The target was inorganic diphosphatase from Haliangium ochraceum, an enzyme that hydrolyses pyrophosphate. Its site comprised the strand T151 to C155, the nearby residues E96 to Q98 and V104, and a helix face from D135 to A143. Every structure and outcome below came from prediction rather than measurement, and real binding may differ.

Target sequence: MNLLHDLQHRDKHGHVRVVVEVPRGSSVKLKYDEHTRTFVWSRTLTLGVVYPYDFGFLPQTLAGDGDALDALVFAEASSYPGVVVPGRPLGALRVEQQRPGQAVRRNDRILVAPLYAHRQDALEDIDRVAERVRDEIQAFFAASLALTGKTVRFCGWADAAEAEKIVDEAHARYSQRRQRRQANRRRPRN

Starting sequence of the 65-residue minibinder: SRRRILTQAEARRYARAWLRRKGIDPDRILFVAAASLDKKGRDAVFLLYIDPAGRRRIATVPVDR

The two are predicted to dock like this:
Amino acid sequence: MNLLHDLQHRDKHGHVRVVVEVPRGSSVKLKYDEHTRTFVWSRTLTLGVVYPYDFGFLPQTLAGDGDALDALVFAEASSYPGVVVPGRPLGALRVEQQRPGQAVRRNDRILVAPLYAHRQDALEDIDRVAERVRDEIQAFFAASLALTGKTVRFCGWADAAEAEKIVDEAHARYSQRRQRRQANRRRPRN
Amino acid sequence: SRRRILTQAEARRYARAWLRRKGIDPDRILFVAAASLDKKGRDAVFLLYIDPAGRRRIATVPVDR
């Protein structure tokens, strides 16, 4: 199974799927390699910095940086690389990133409430997430990206409705790109 | 247009100036990043610093450039 291409971004009930790459508490960035179908050590985080929540991607999505759309699983529990978590978007941290000499690109992070929380306990929108928690998430990304050579701009939090749109647009971009690549590989070269 | 993101050096300079104005040692910055102050996209700096009591604090400060 290819975790990026063989899982739909939403289940039959409309909930998003998050493939966990890195568990809460890790000081190491792990990344899914779609070609080897393994989780690979990408880099160590800045000293003293750990993931505050499980972090991964939404399958069958394409973000502005060319990778799958990133997500955080908003829960105190942690899981393991390769665990698939169904959930609902609470919001999105809007992020702009730029490598030297390149255009600014969007690289948003979806904050996802996992379904294993009871509905009565489930948060519905980003405005119900404490300002301290939102600031701590932003601080984590500032710290974890500080020495990567990228510049980062935090553009605020999108609400749940806008996060749903970000997800669906990223899936549409993925589908269009995949259709173009399949068509190009099938084209006669004679 | 202000599409260019503040560099780490630029953001750090604003953060240091802000800490000096508050009477806090400017070397107490842990991390900085560019930010938008509001929905109009006005520039700001997001910073983590250690206050004089040794506690981690967060500030988002407006900048002009």
């Amino acid at each position: 199974m290819n975790l990026l291409h063989d899982l739909q971004h939403r289940d039959k009930h409309g909930h998003v799927r998050v493939v966990v790459e890195v568990p809460r508490g890790s000081s190491v960035k792990l990344k899914y390699d779609e070609h080897t179908r393994t989780f690979v050590w990408s880099r160590t985080l800045t000293l003293g910095v750990v993931y505050p929540y499980d972090f991964g991607f939404l399958p069958q999505t394409l973000a502005g940086d060319g990778d799958a759309l990133d997500a955080l699983v908003f829960a105190e529990a942690s899981s393991y690389p390769g665990v698939v978590v169904p959930g609902r978007p609470l919001g999105a941290l809007r992020v702009e990133q730029q490598r030297p000499g390149q255009a600014v690109r969007r690289n948003d992070r979806i904050l996802v409430a996992p379904l294993y929380a009871h509905r009565q306990d489930a948060l519905e929108d980003i405005d119900r997430v404490a300002e301290r928690v939102r600031d701590e998430i932003q601080a984590f990304f500032a710290a974890s990206l500080a020495l990567t050579g990228k510049t980062v701009r935090f553009c605020g939090w999108a609400d749940a409705a806008e996060a749903e749109k970000i997800v669906d647009e990223a899936h549409a971009r993925y589908s269009q790109r995949r259709q173009r690549r399949q068509a190009n590989r099938r084209r006669p070269r004679n | 247009s202000r599409r260019r993101i503040l560099t780490q050096a630029e953001a750090r300079r604003y953060a240091r100036a802000w800490l000096r104005r508050k009477g806090i040692d400017p070397d107490r910055i842990l991390f900085v990043a560019a930010a938008s102050l509001d929905k109009k996209g006005r520039d700001a700096v997001f910073l983590l610093y250690i206050d004089p009591a040794g506690r981690r604090r967060i500030a988002t400060v407006p900048v002009d450039r």

The binder's N-terminal loop lay across the target's strands, its first strand paired with target F154, and its F31, F46 and I58 met the target's helix.

The first candidate was S36->I/D43->V. Binder S36, on the first strand, shared a backbone hydrogen bond with target F154 and touched C155, while D43, on the second, formed a salt bridge with R153. With these edits, the binder was predicted to underperform the starting design. No reliable pose emerged. Valine cannot form the salt bridge, which may have contributed, but the edits were not separated.

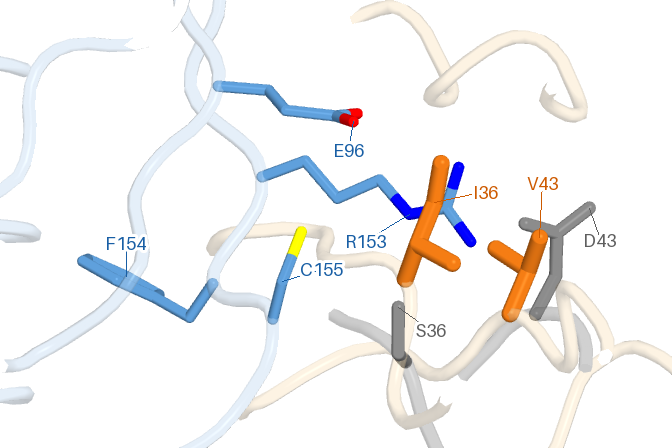
S36->I/D43->V laid onto the earlier pose near target E96, R153, F154 and C155, with old side chains gray, new ones orange and target residues blue. Each close-up shows one of several predicted models, with close polar atoms joined by dashes; the text counts only contacts that most of the models share.

L6->Q/S36->L changed the same serine and a binder loop leucine that only grazed target T151. The variant showed reduced predicted binding. Its placement was uncertain, leaving no contacts to explain the decline.

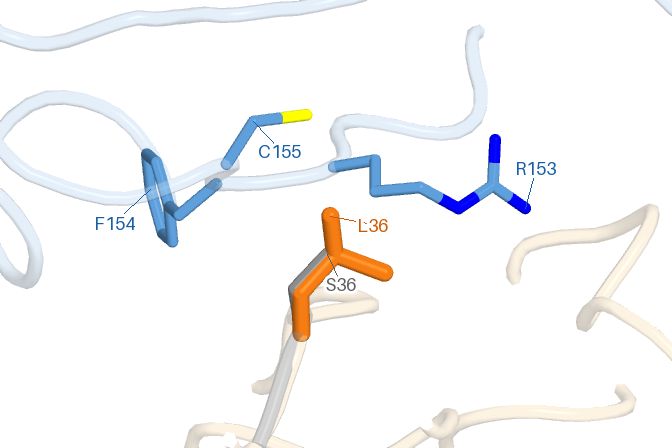
S36->L beside target R153, F154 and C155.

In I5->S/L6->M, the same leucine changed along with binder I5, which nestled among target E96 to Q98, V104 and T151 to R153. This variant was expected to bind less well, and it had no dependable pose. A small, polar serine probably could not replace the isoleucine's nonpolar surface.

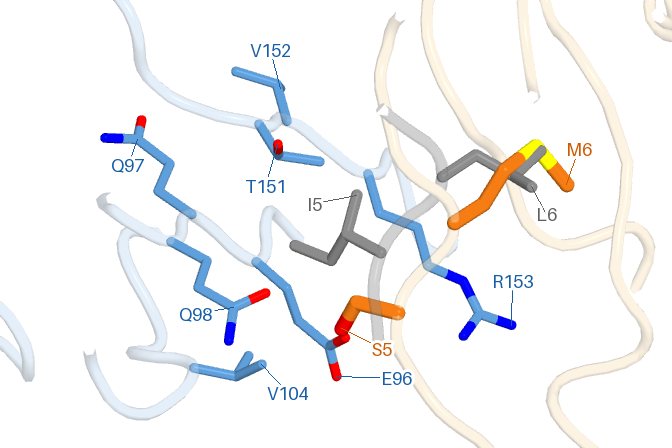
I5->S/L6->M with target E96 to Q98, V104 and T151 to R153.

A34->V/S36->T altered two binder strand residues whose backbones bonded to target F154; A34 also rested against R153. Upon these edits, the modelled complex formed less readily. Both new residues generally suit strands, but without a credible pose the cause remained open.

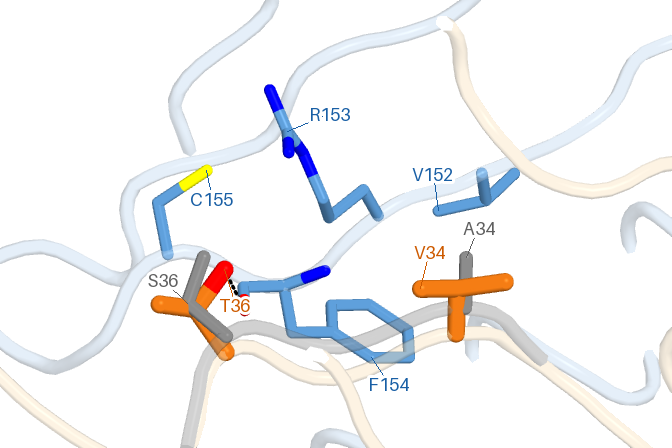
A34->V/S36->T along target V152 to C155.

I5->V/A35->V shortened the loop isoleucine and enlarged a binder strand alanine that brushed target R153 and F154. When they were introduced, the predicted complex was weaker, and the binder could not be placed with confidence. Valine may have underfilled the space at position 5, although A35->V could also have been responsible.

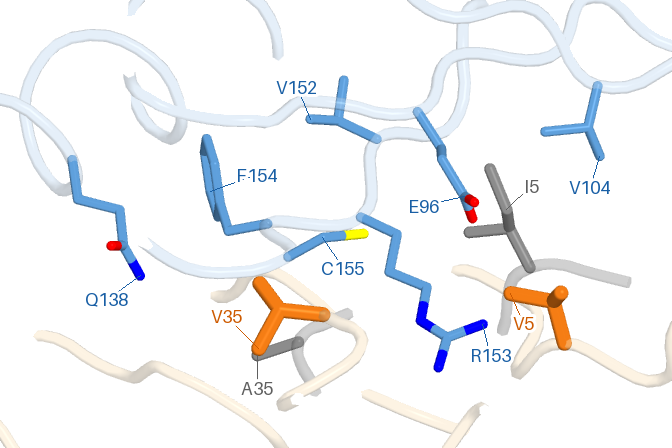
I5->V/A35->V laid onto the earlier pose near target E96, V104, Q138 and V152 to C155.

V32->P changed a residue of the binder's first strand that had no lasting target contact. With it in place, the binder was predicted to outbind the starting design by a wide margin, and it became the best design so far. The pose shifted and P32 met target A146. The backbones of binder R3 and R4 bonded to target R153, and Q8 to the backbone of A146, while A33 and A34 lost their strand contacts. Proline restricts the backbone and lacks an amide hydrogen, so it may have reseated the strand.

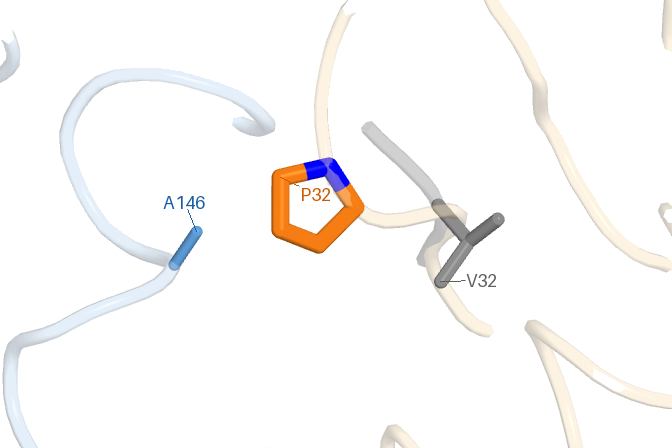
V32->P next to target A146.

A11->L/L30->R involved binder helix and strand positions, neither in steady contact with the target. The variant showed improved predicted binding and was carried forward. The new side chains also stayed off the target, but the backbone of binder A35 paired with target V152 and F46 reached F154, while Q8 lost its bond. The benefit was presumably indirect and could not be assigned to either edit.

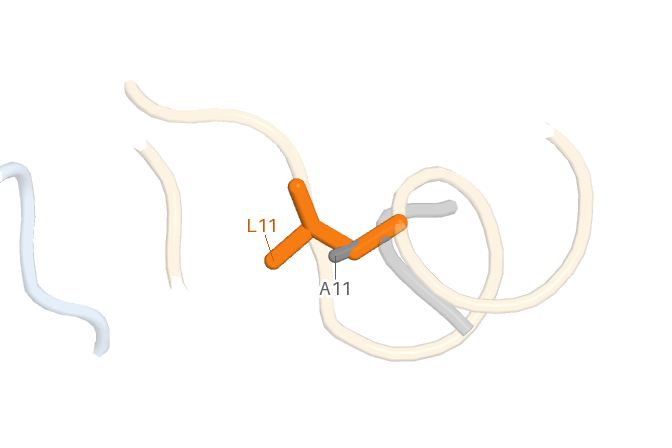
A11->L, with no target residue near enough to be drawn.

Next came R4->H/P32->A. Binder R4 bonded through its backbone to target R153, and P32 lay against A143 and A146. The variant was expected to bind worse than the best design so far. H4 kept the bond, A32 touched only A143, and binder I58 gained target A139, but the salt bridge from binder D43 to R153 disappeared. That loss, or the removal of an arginine near acidic target E96, may have mattered.

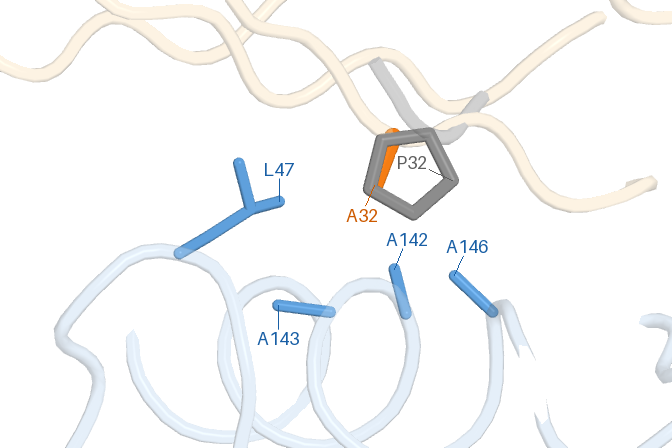
P32->A with target L47, A142, A143 and A146.

I5->L alone replaced the binder isoleucine lying on target E96, Q97, V104 and T151 to R153. Upon this edit, the complex was predicted to form less readily. Leucine kept those neighbours and added a backbone bond to target Q98, but binder R4 lost its bond to R153. Branching farther from the backbone may have seated the loop differently.

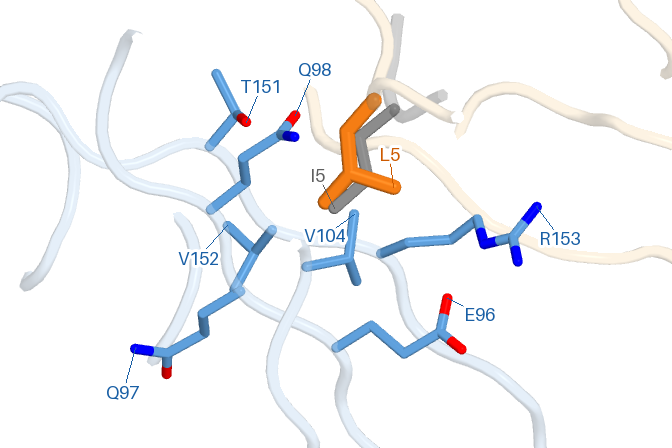
I5->L among target E96 to Q98, V104 and T151 to R153.

I5->L/L37->I added an edit at binder L37, which touched target R153 and C155 and paired with the backbone of F154. When both were introduced, the modelled complex was about as tight as that of the best design so far, which was retained. I37 kept F154 and C155, L5 and binder R3 bonded to target Q98, and R3 formed a salt bridge with E96. Binder R4 and S36 lost hydrogen bonds. Strand-favoring isoleucine at 37 seemed to offset the cost of I5->L.

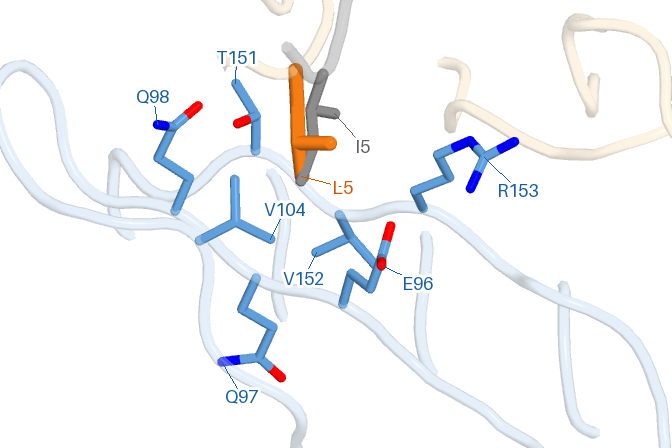
I5->L of this pair, with target E96 to Q98, V104 and T151 to R153.

S36->M/L37->I combined that strand edit with replacement of binder S36, now hydrogen-bonded to the backbone of target F154. With these edits, the binder was predicted roughly to match the best design so far and was not kept. M36 leaned on F154, I37 preserved the leucine's contacts, and binder I5 reached target Q98. These gains may have balanced the loss of the D43 salt bridge and of P32's contact with target A146.

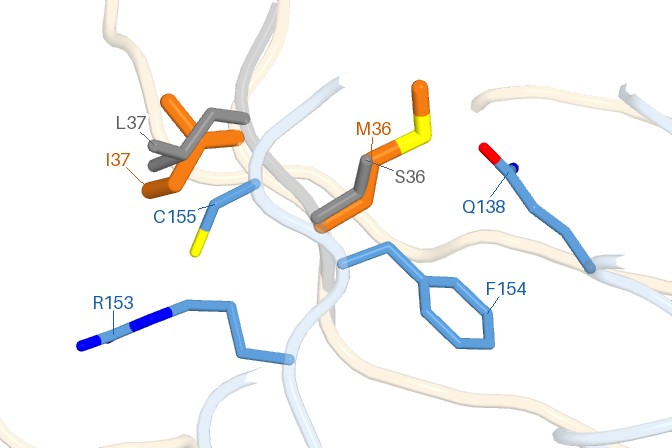
S36->M/L37->I beside target Q138 and R153 to C155.

I5->F/L6->F put aromatic rings at the closely surrounded position 5 of the binder and at position 6, which skimmed target T151. The variant showed sharply reduced predicted binding. F5 still met the same neighbours, plus target Q98, and F6 stayed peripheral, but binder R4 lost its bond to R153. A rigid ring may have fitted poorly, though the contacts did not explain so large a decline.

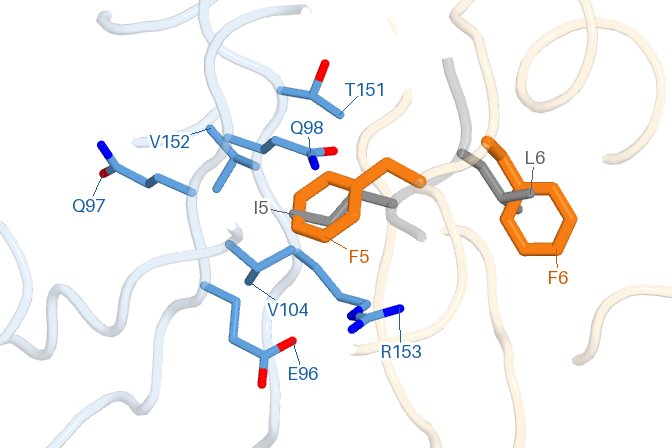
I5->F/L6->F with target E96 to Q98, V104 and T151 to R153.

R2->V/I5->E changed the same isoleucine and binder R2, which lightly touched target E96, V104 and R153. This variant was expected to bind far worse. Neither new residue held on to the target, and binder S36 and L37 lost contacts with its strand. Glutamate is costly to bury and would be repelled by target E96, which probably helped dislodge the loop.

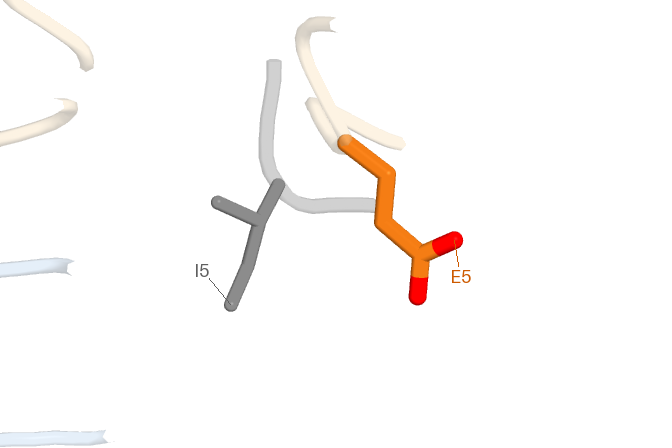
I5->E with the old binder laid onto the new pose, and no target residue near enough to be drawn.

I5->M/L37->I again changed the binder's loop isoleucine and the leucine beside target R153 and C155. Upon these edits, the predicted complex formed less readily. M5 gained target Q98 but lost V152, and both I37 and binder D43 parted from R153. Since the corresponding pair with leucine at 5 had been neutral, flexible methionine was likely the poorer fit.

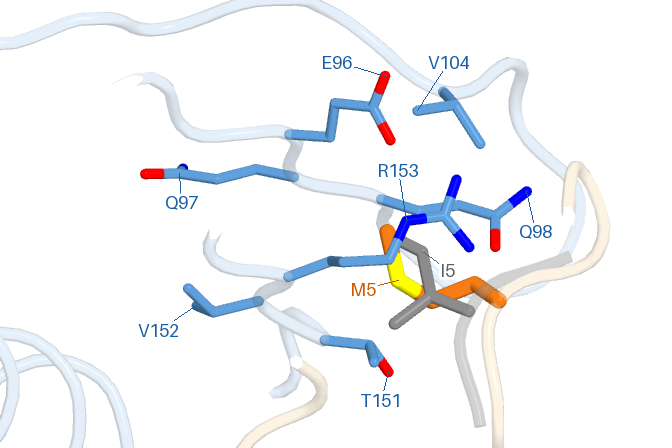
I5->M among target E96 to Q98, V104 and T151 to R153.

P32->I/F46->P replaced the binder proline against target A143 and A146, and the second-strand phenylalanine against Q138, A139 and F154. When these edits were introduced, the modelled complex was much weaker, with no trustworthy pose. Proline at 46 removed a large hydrophobic contact and may also have disrupted the binder's sheet.

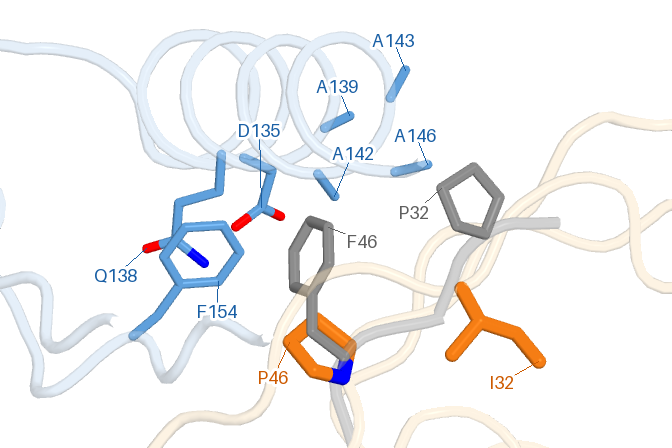
P32->I/F46->P laid onto the earlier pose near target D135, Q138, A139, A142, A143, A146 and F154.

D43->E/F46->P made the same edit at 46 and lengthened the binder acid paired with target R153. With both in place, the binder was predicted to fall far short of the best design so far. Again no convincing pose was found. Glutamate preserved the charge, so the shared F46->P was the likelier cause, although it was never tested alone.

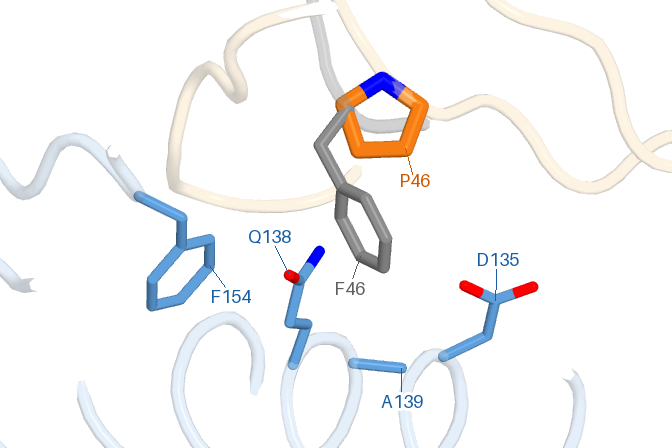
F46->P facing target D135, Q138, A139 and F154.

P32->A/S36->T replaced the binder proline at the target's helix and the serine bonded to the backbone of target F154. The variant showed greatly improved predicted binding and became the best design so far. A32 made no steady contact, while T36 formed backbone bonds with target V152 and F154 and lay against R153. Binder A35 gave up its pairing with V152, and A33 met target A142. The strand apparently settled into a new alignment suited to threonine's preference for sheets. Each substitution had earlier appeared in a poorer candidate, so the gain probably depended on context, and neither could be credited alone.

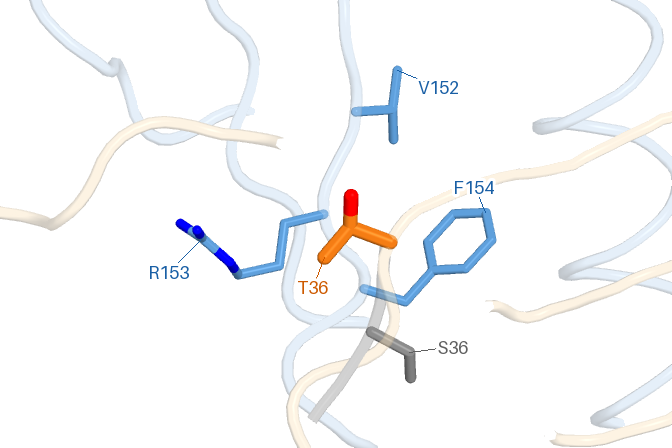
S36->T along target V152, R153 and F154.

I5->L/T36->M changed that newly paired threonine and binder I5, which now also had a backbone bond to target Q98. This variant was expected to bind about as well and was not adopted. M36 kept the backbone pairing, suggesting that it did not require threonine, while L5 lost target E96 and V152. Binder R3 moved toward target E96 and Q98, and L6 bonded to T151, perhaps compensating for the bonds that R3 and R4 lost to R153.

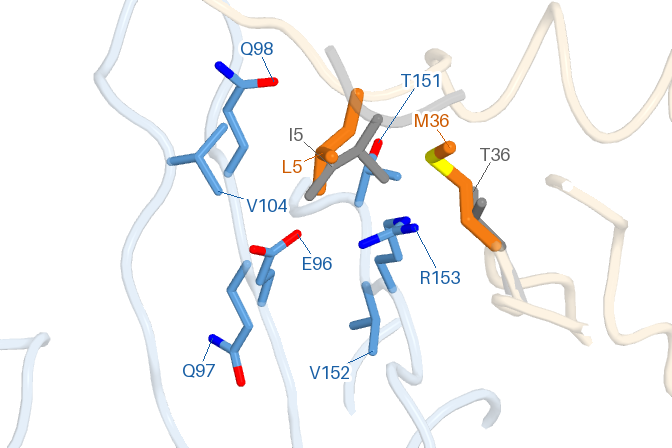
I5->L/T36->M with target E96 to Q98, V104 and T151 to R153.

The best design overall carried A11->L/L30->R/V32->A/S36->T. It had a confidently modelled interface and was predicted to bind far better than the start.

Final sequence: SRRRILTQAELRRYARAWLRRKGIDPDRIRFAAAATLDKKGRDAVFLLYIDPAGRRRIATVPVDR

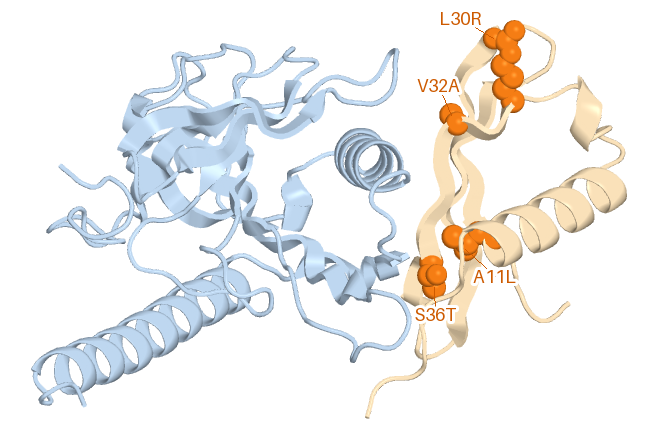
The final complex, with the target pale blue, the binder pale orange and side chains that differ from the start as orange spheres.

The predictions favored a binder strand paired with target V152 and F154 through the backbones of binder positions 36 and 38. Threonine at 36 with alanine at 32 served best, and methionine at 36 was tolerated alongside other edits. Position 32 seemed to matter more for seating the strand than for its own contact. Binder position 5 favored isoleucine, a branched aliphatic side chain, between target E96 to Q98, V104 and T151 to R153. Leucine there broke even only with a second edit, and candidates with smaller, polar, charged, aromatic or methionine side chains all fared worse.

The favored design also covered target D135, Q138, A139 and F154 with aromatic binder F46, flanked by I58 and A33 on the target's helix. Its charges were complementary, with binder D43 at target R153, R2 at E96 and R56 at E136, although these pairs were not tested singly. The predictions argued most strongly against candidates with proline at 46, an acid at 5, or aromatic rings at both 5 and 6.